# Side-chain swaps in a nanobody against Tritrichomonas foetus thioredoxin

The surface covered by this nanobody lay where the N-terminal segment of Tritrichomonas foetus thioredoxin met a helix and the neighbouring strands. Nonpolar side chains lined the space between helix and sheet, and both acidic and basic residues bordered it. All structures and outcomes described here were computed, and none was measured.

Target sequence: MNLDNFIDFNENKEKITEKIKSTNGLVVVDFMSPTCSDCRRLAAGLPSVVKAHPDVLFLAVDVSKVETARDDWDIQHIPDVRFYKGSAEHIATIVEGLANQVEEKIRELK

Starting nanobody (VHH): QVQLQESGGGLVQPGGSLRLSCAASGTDISIIYMGWYRQAPGKERELVASILFRSATDYAESVEGRFTISRDNVKNTLYLQMNSLKPEDTAMYYCRDESSESWGQGTQVTVSS

Predicted starting complex, target first:
Amino acid sequence: MNLDNFIDFNENKEKITEKIKSTNGLVVVDFMSPTCSDCRRLAAGLPSVVKAHPDVLFLAVDVSKVETARDDWDIQHIPDVRFYKGSAEHIATIVEGLANQVEEKIRELK
Amino acid sequence: QVQLQESGGGLVQPGGSLRLSCAASGTDISIIYMGWYRQAPGKERELVASILFRSATDYAESVEGRFTISRDNVKNTLYLQMNSLKPEDTAMYYCRDESSESWGQGTQVTVSS
Repeated sequence: MNLDNFIDFNENKEKITEKIKSTNGLVVVDFMSPTCSDCRRLAAGLPSVVKAHPDVLFLAVDVSKVETARDDWDIQHIPDVRFYKGSAEHIATIVEGLANQVEEKIRELK
Repeated sequence: QVQLQESGGGLVQPGGSLRLSCAASGTDISIIYMGWYRQAPGKERELVASILFRSATDYAESVEGRFTISRDNVKNTLYLQMNSLKPEDTAMYYCRDESSESWGQGTQVTVSS
């Protein structure tokens, strides 16, 4: 499966913010870790959501690889999914949610 | 429906290496969340390694540092590089697509002196 709108983006806050601002449309950022069971549960459902919404950019940020992310983004619990549209300020968040909740939010915010 | 086909198993001496492959095919392939499992005789099937997306990996403690999971999205193929193999690694190895809960048929790895 080729999911061009789904990117591993293990970058610092400055680069993530620039990516958000430079993207026309909705950006969904998933702060996660592969060792987190809730993150794995979300990831099991994400492929169908990503395929259904080719106009949405999905960024995966592995907080175990981006050591500053928890502090920079004030992340308490993962998965922490944040929604952006043209601005550095998120317009919604879903923490410890499932893929159907993420897709429902996408439909609301489009 | 996802179909998974493992290959690359065989007989190897302790300390040797093998690379397992899992080819994914079907009409709605998703290889974003994949895992390798193994089952030794008389034991339950256990997770060995998992990969989310391109590079978010996790390993069972018993194989960490020796095994490497990787993925080729162009070929829709999952790999397990197994180095420094030990007799306790002897098992049938299965790949699984965690999203569809699909399993492969398995490939036997036997490590014997």

Residues were numbered sequentially along each chain, without an antibody numbering scheme. In the starting model, the binder's CDR2 loop set Phe53 among the target's nonpolar residues, while Arg54 and Ser55 made backbone hydrogen bonds to target Asp8. CDR1 lay across target Leu3, Pro47 and Lys51, and Ser99 of CDR3 hydrogen-bonded to the backbone of target Ala44. Each design made one swap in the incumbent, the best design up to that point, and was compared with it.

## Leu52Ile

Leu52Ile, in CDR2, gave a predicted gain and became the incumbent. Isoleucine lay against target Pro34, Arg40 and Ala43, just as leucine had, while binder Ser30 lost touch with target Pro47. Branching closer to the backbone may have suited the loop at this stage, but the contacts offered no clear explanation.

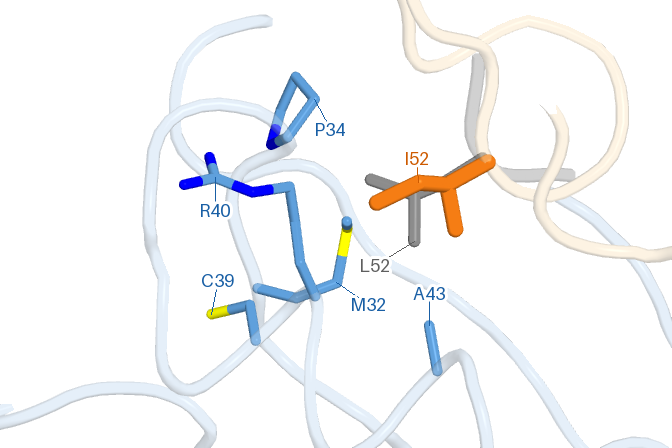
Leu52Ile beside target Met32, Pro34, Arg40 and Ala43, with the old side chain in gray, the new one in orange and target residues in blue. Here and below, any dashes link polar atoms that lie close in one sampled model; only those that persist from model to model count as bonds in the text.

## Ile32Tyr

The CDR1 swap Ile32Tyr brought a predicted loss and was dropped. Isoleucine had rested on Pro47 of the target helix, whereas the tyrosine design could not be placed reliably. The larger ring may have been hard to accommodate there.

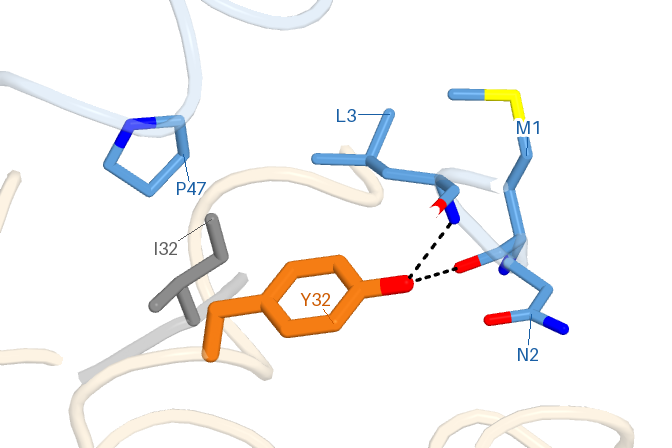
Ile32Tyr with target Met1, Asn2, Leu3 and Pro47.

## Asp58Met

A large predicted gain followed Asp58Met in CDR2, and the swap was carried forward. The incumbent's aspartate had touched target Pro34 and Thr35; methionine lay along Thr35 and Arg40. Hydrogen bonds also appeared from binder Tyr33 to target Arg40 and from binder Arg54 to the backbone of target Leu3. A flexible, nonpolar side chain probably suited the aliphatic parts of threonine and arginine, and avoided the cost of partly burying a charge.

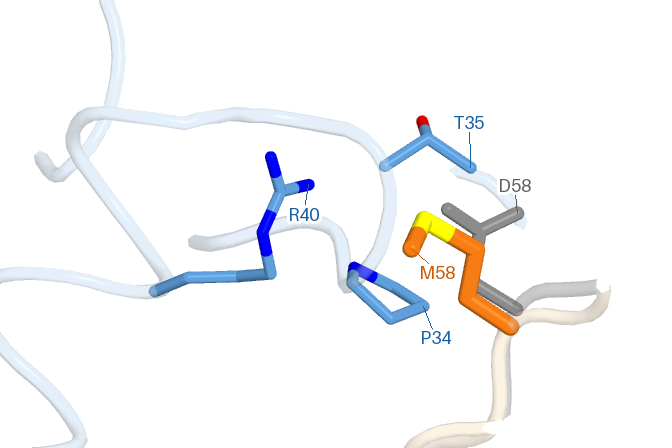
Asp58Met beside target Pro34, Thr35 and Arg40.

## Phe53Trp

Phe53Trp, also in CDR2, produced a large predicted loss, so phenylalanine stayed. Its ring had occupied a pocket formed by target Phe6, Met32, Ala43, Leu46 and Ala60. Tryptophan kept only Phe6, Leu46 and Ala60, the nanobody shifted, and binder Ile31 came away from target Leu3, Phe6 and Val50. The indole was probably too bulky to enter without displacing the neighbouring loop.

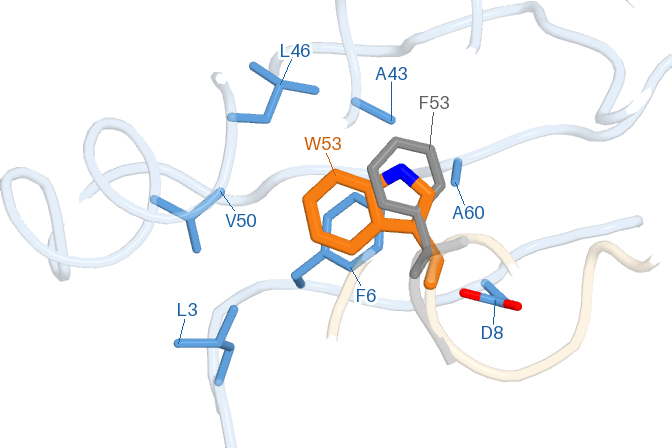
Phe53Trp among target Leu3, Phe6, Ala43, Leu46, Val50 and Ala60.

## Asp28His

With Asp28His in CDR1 came a large predicted loss, and the incumbent stood. Aspartate had only grazed target Leu3, while histidine hydrogen-bonded to target Lys51. Binder Ser30, Ile32 and Ser55 also gained contacts with target Pro47, Leu3 and Lys65, respectively. However, binder Ile31 lost its hold on target Phe6, Pro47 and Val50, and this nonpolar packing appeared to be worth more than everything gained.

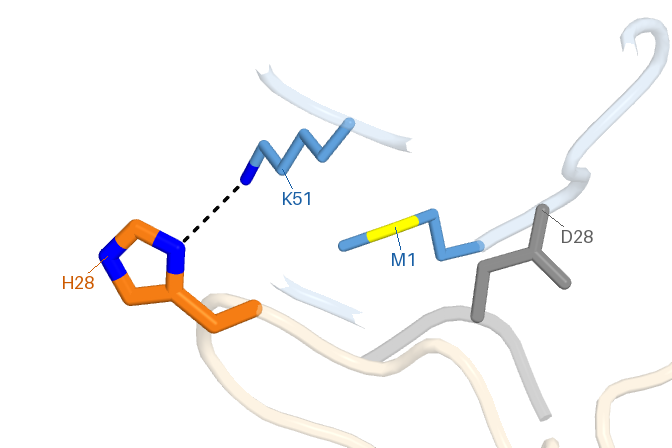
Asp28His near target Met1 and Lys51, with the old binder laid onto the new pose.

## Phe53Tyr

Phe53Tyr yielded a predicted gain and passed into the incumbent. Tyrosine preserved the ring's contacts with target Phe6, Met32, Ala43, Leu46 and Ala60 and added a hydrogen bond to target Asp30, on a strand. A hydroxyl is costly to bury unless it finds a partner, and this carboxylate probably allowed an otherwise nonpolar pocket to reward one.

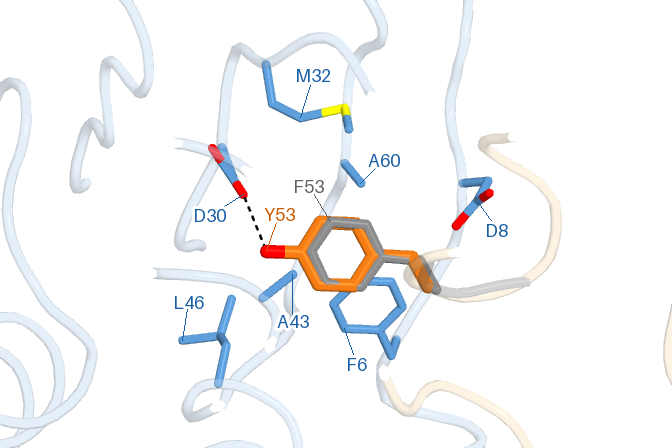
Phe53Tyr among target Phe6, Asp30, Met32, Ala43, Leu46 and Ala60.

## Ser55Arg

The CDR2 swap Ser55Arg was rejected with a large predicted loss. Serine had hydrogen-bonded to target Asp8 through both its backbone and its hydroxyl. Arginine retained the backbone bond, but its side chain lay against Asp8 and bonded to that residue's main chain. Nearby packing also changed: binder Ile52 traded target Met32 and Ala43 for Arg40, and binder Ile32 left target Pro47. A compact hydroxyl seemed to suit Asp8 better than a long side chain of complementary charge.

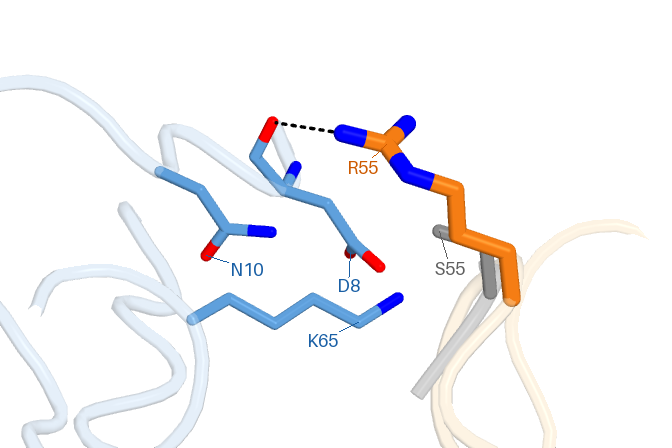
Ser55Arg beside target Asp8, Asn10 and Lys65.

## Tyr53Arg

Tyr53Arg led to a large predicted loss and was discarded. Tyrosine had filled the pocket and bonded to target Asp30, but no dependable arrangement of the complex emerged with arginine. Although arginine could in principle pair with aspartate, its charge was probably ill suited to the pocket's nonpolar walls.

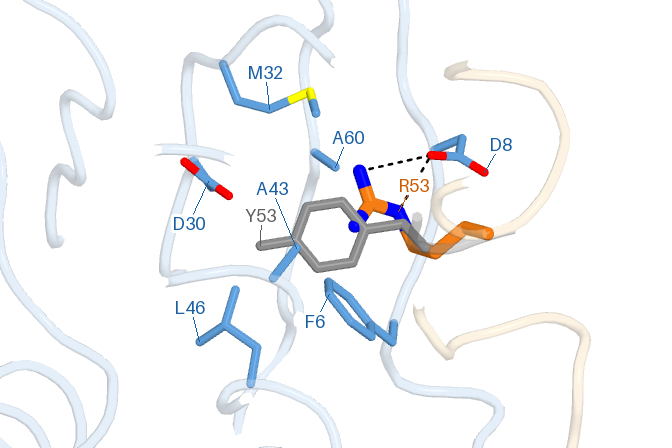
Tyr53Arg with target Phe6, Asp30, Met32, Leu46 and Ala60.

## Asp28His in the Tyr53 background

Applied to the incumbent carrying Tyr53, Asp28His gave a large predicted loss and was set aside. Aspartate had made marginal contact with target Met1, and histidine merely brushed target Lys51. Despite new packing by binder Ser30, Ile32 and Ile52, binder Ile31 separated from target Leu3, Phe6 and Pro47. The recurrence suggested that position 28 acted through the shape of CDR1.

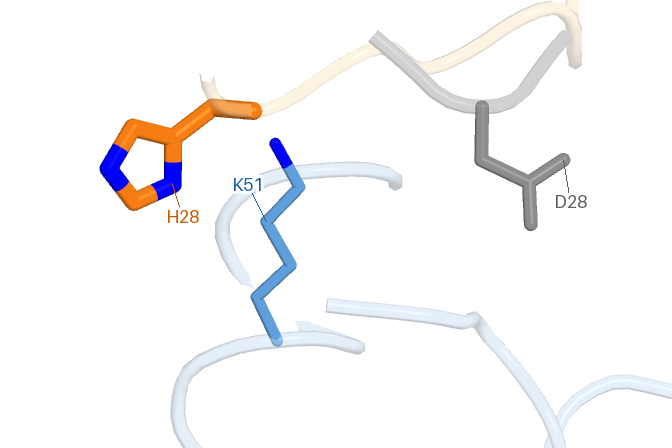
Asp28His near target Lys51, with the old binder superimposed on the new pose.

## Ile52Leu

The reversion Ile52Leu left the prediction essentially unchanged, and isoleucine was retained. Both residues touched target Pro34 and Ala43, with isoleucine also reaching Met32 and leucine Arg40. Binder Tyr33 picked up target Ala43. The earlier advantage of isoleucine thus seemed to depend on the surrounding sequence, and here either isomer served.

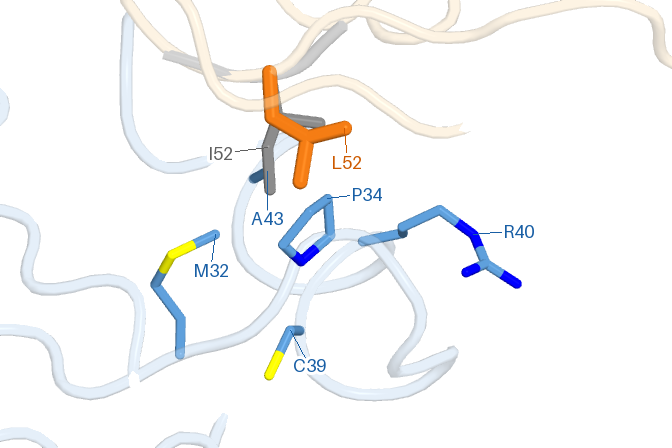
Ile52Leu beside target Met32, Pro34, Arg40 and Ala43.

## Ile31Thr

A large predicted loss ruled out Ile31Thr in CDR1. Isoleucine had spanned target Leu3, Phe6, Pro47 and Val50, bridging the N-terminal segment and the helix. Threonine scarcely reached target Met1. Both residues branch at the beta carbon, so the loss probably reflected threonine's smaller size and polar hydroxyl, which were a poor match for this hydrophobic patch.

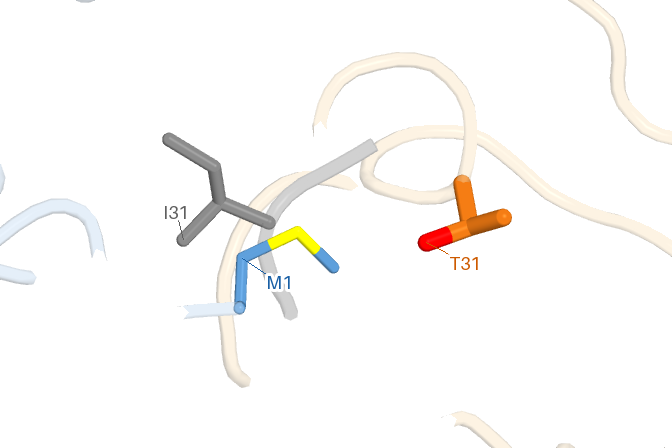
Ile31Thr near target Met1, with the old binder laid onto the new pose.

## Tyr53Glu

Tyr53Glu incurred a large predicted loss, leaving the incumbent in place. Where tyrosine had been seated in the pocket, the position of glutamate remained uncertain. A carboxylate there would presumably have given up the aromatic packing and faced the like charge of target Asp30.

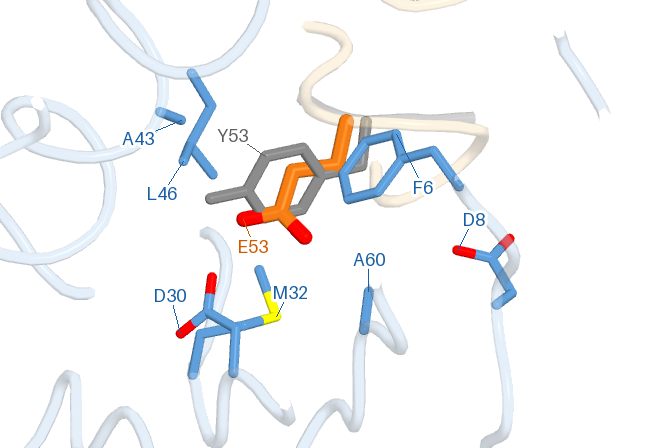
Tyr53Glu with target Phe6, Asp30, Met32, Leu46 and Ala60.

## Asp28Ser

For Asp28Ser the result was a large predicted loss, and aspartate was kept. Aspartate had only skimmed target Met1, and serine did little more at Met1 and Lys51. Binder Ile32, Tyr33 and Ile52 gained packing, but Ile31 again withdrew from target Leu3, Phe6 and Pro47. Since small serine behaved like the larger histidine, bulk was an unlikely cause. Aspartate more plausibly supported a loop conformation that presented Ile31 to the target.

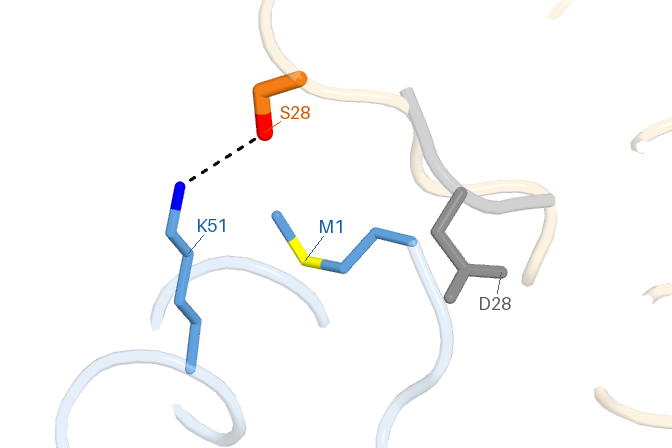
Asp28Ser near target Met1 and Lys51, with the old binder superimposed on the new pose.

## Ser30Gln

Ser30Gln, in CDR1, registered a predicted loss and was not adopted. Serine had lain just within reach of target Leu3, and glutamine settled against it more fully. The contacts did not account for the loss.

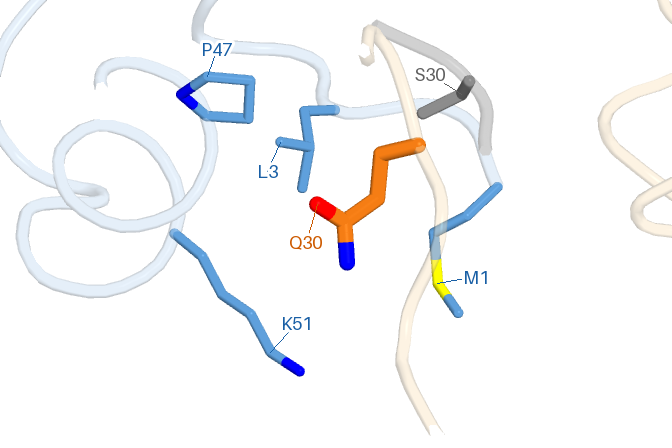
Ser30Gln with target Met1, Leu3, Pro47 and Lys51.

## Ile32Asp

Ile32Asp delivered a predicted gain and became the incumbent. Isoleucine's contact with target Pro47 gave way to a salt bridge with target Lys51, one helical turn along. Binder Thr27 and the backbone of binder Asp28 also formed hydrogen bonds to that lysine. Elsewhere, binder Tyr33 gained target Ala43 and binder Met58 lost target Pro34. The short acidic side chain probably helped gather a polar cluster around Lys51, and Ile31 kept its packing.

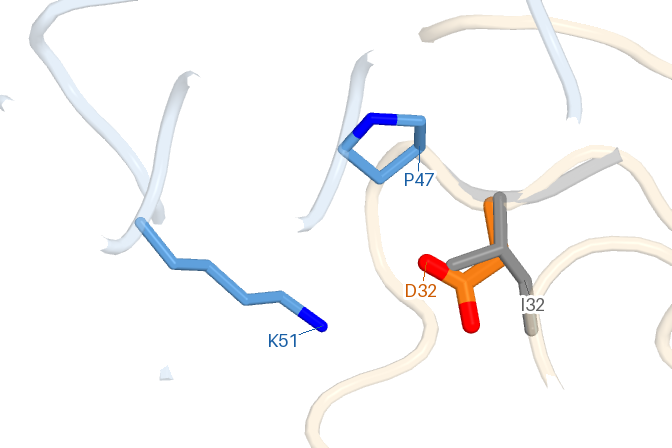
Ile32Asp beside target Pro47 and Lys51.

## Tyr33Pro

The CDR1 swap Tyr33Pro resulted in a predicted loss, and tyrosine remained. Proline kept the contacts with target Ala43 and Ala44 but did not reach Arg40. Binder Thr27, Asp28 and Asp32 all lost their bonds to target Lys51, although binder Ser55 gained a backbone bond to target Lys65 and binder Met58 recovered target Pro34. Proline's constrained backbone may have turned the preceding residues away from Lys51.

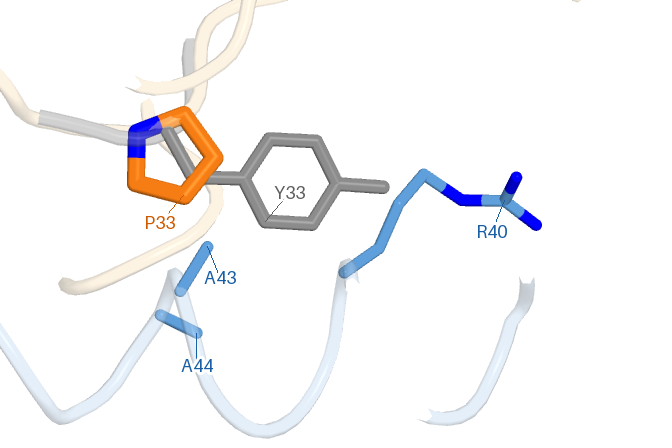
Tyr33Pro beside target Arg40, Ala43 and Ala44.

## Ile32Asp + Leu52Ile + Phe53Tyr + Asp58Met

The best design overall carried Ile32Asp + Leu52Ile + Phe53Tyr + Asp58Met. It showed a large predicted gain over the starting nanobody, and its interface was modelled with confidence.

Final sequence: QVQLQESGGGLVQPGGSLRLSCAASGTDISIDYMGWYRQAPGKERELVASIIYRSATMYAESVEGRFTISRDNVKNTLYLQMNSLKPEDTAMYYCRDESSESWGQGTQVTVSS

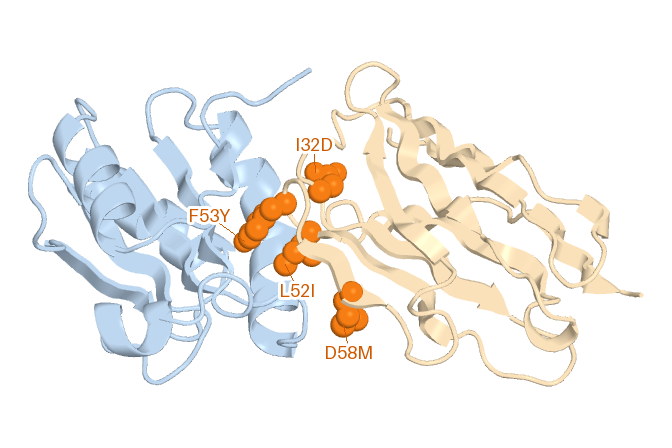
The whole final complex, with the target in pale blue, the binder in pale orange and the side chains that differ from the start as orange spheres.

The predictions favoured an interface carried by binder positions 53 and 31. At 53 they preferred tyrosine, whose ring fitted the pocket between helix and sheet and whose hydroxyl met target Asp30. At 31 they preferred hydrophobic isoleucine over target Leu3, Phe6, Pro47 and Val50. Around this core, the favoured binder residues were methionine at 58 against target Thr35 and Arg40, isoleucine or leucine at 52, serine at 55 for target Asp8, aspartate at 32 for target Lys51, and tyrosine at 33 along the helix. Binder Asp28 was worth preserving despite its sparse contacts, probably for the shape it gave CDR1.

The predictions disfavoured tryptophan or a charge at binder position 53, threonine at 31, larger side chains at 30, 32 and 55, and proline at 33. They also argued against adding peripheral contacts at the core's expense, since every design that loosened the packing of binder Ile31 showed a large predicted loss.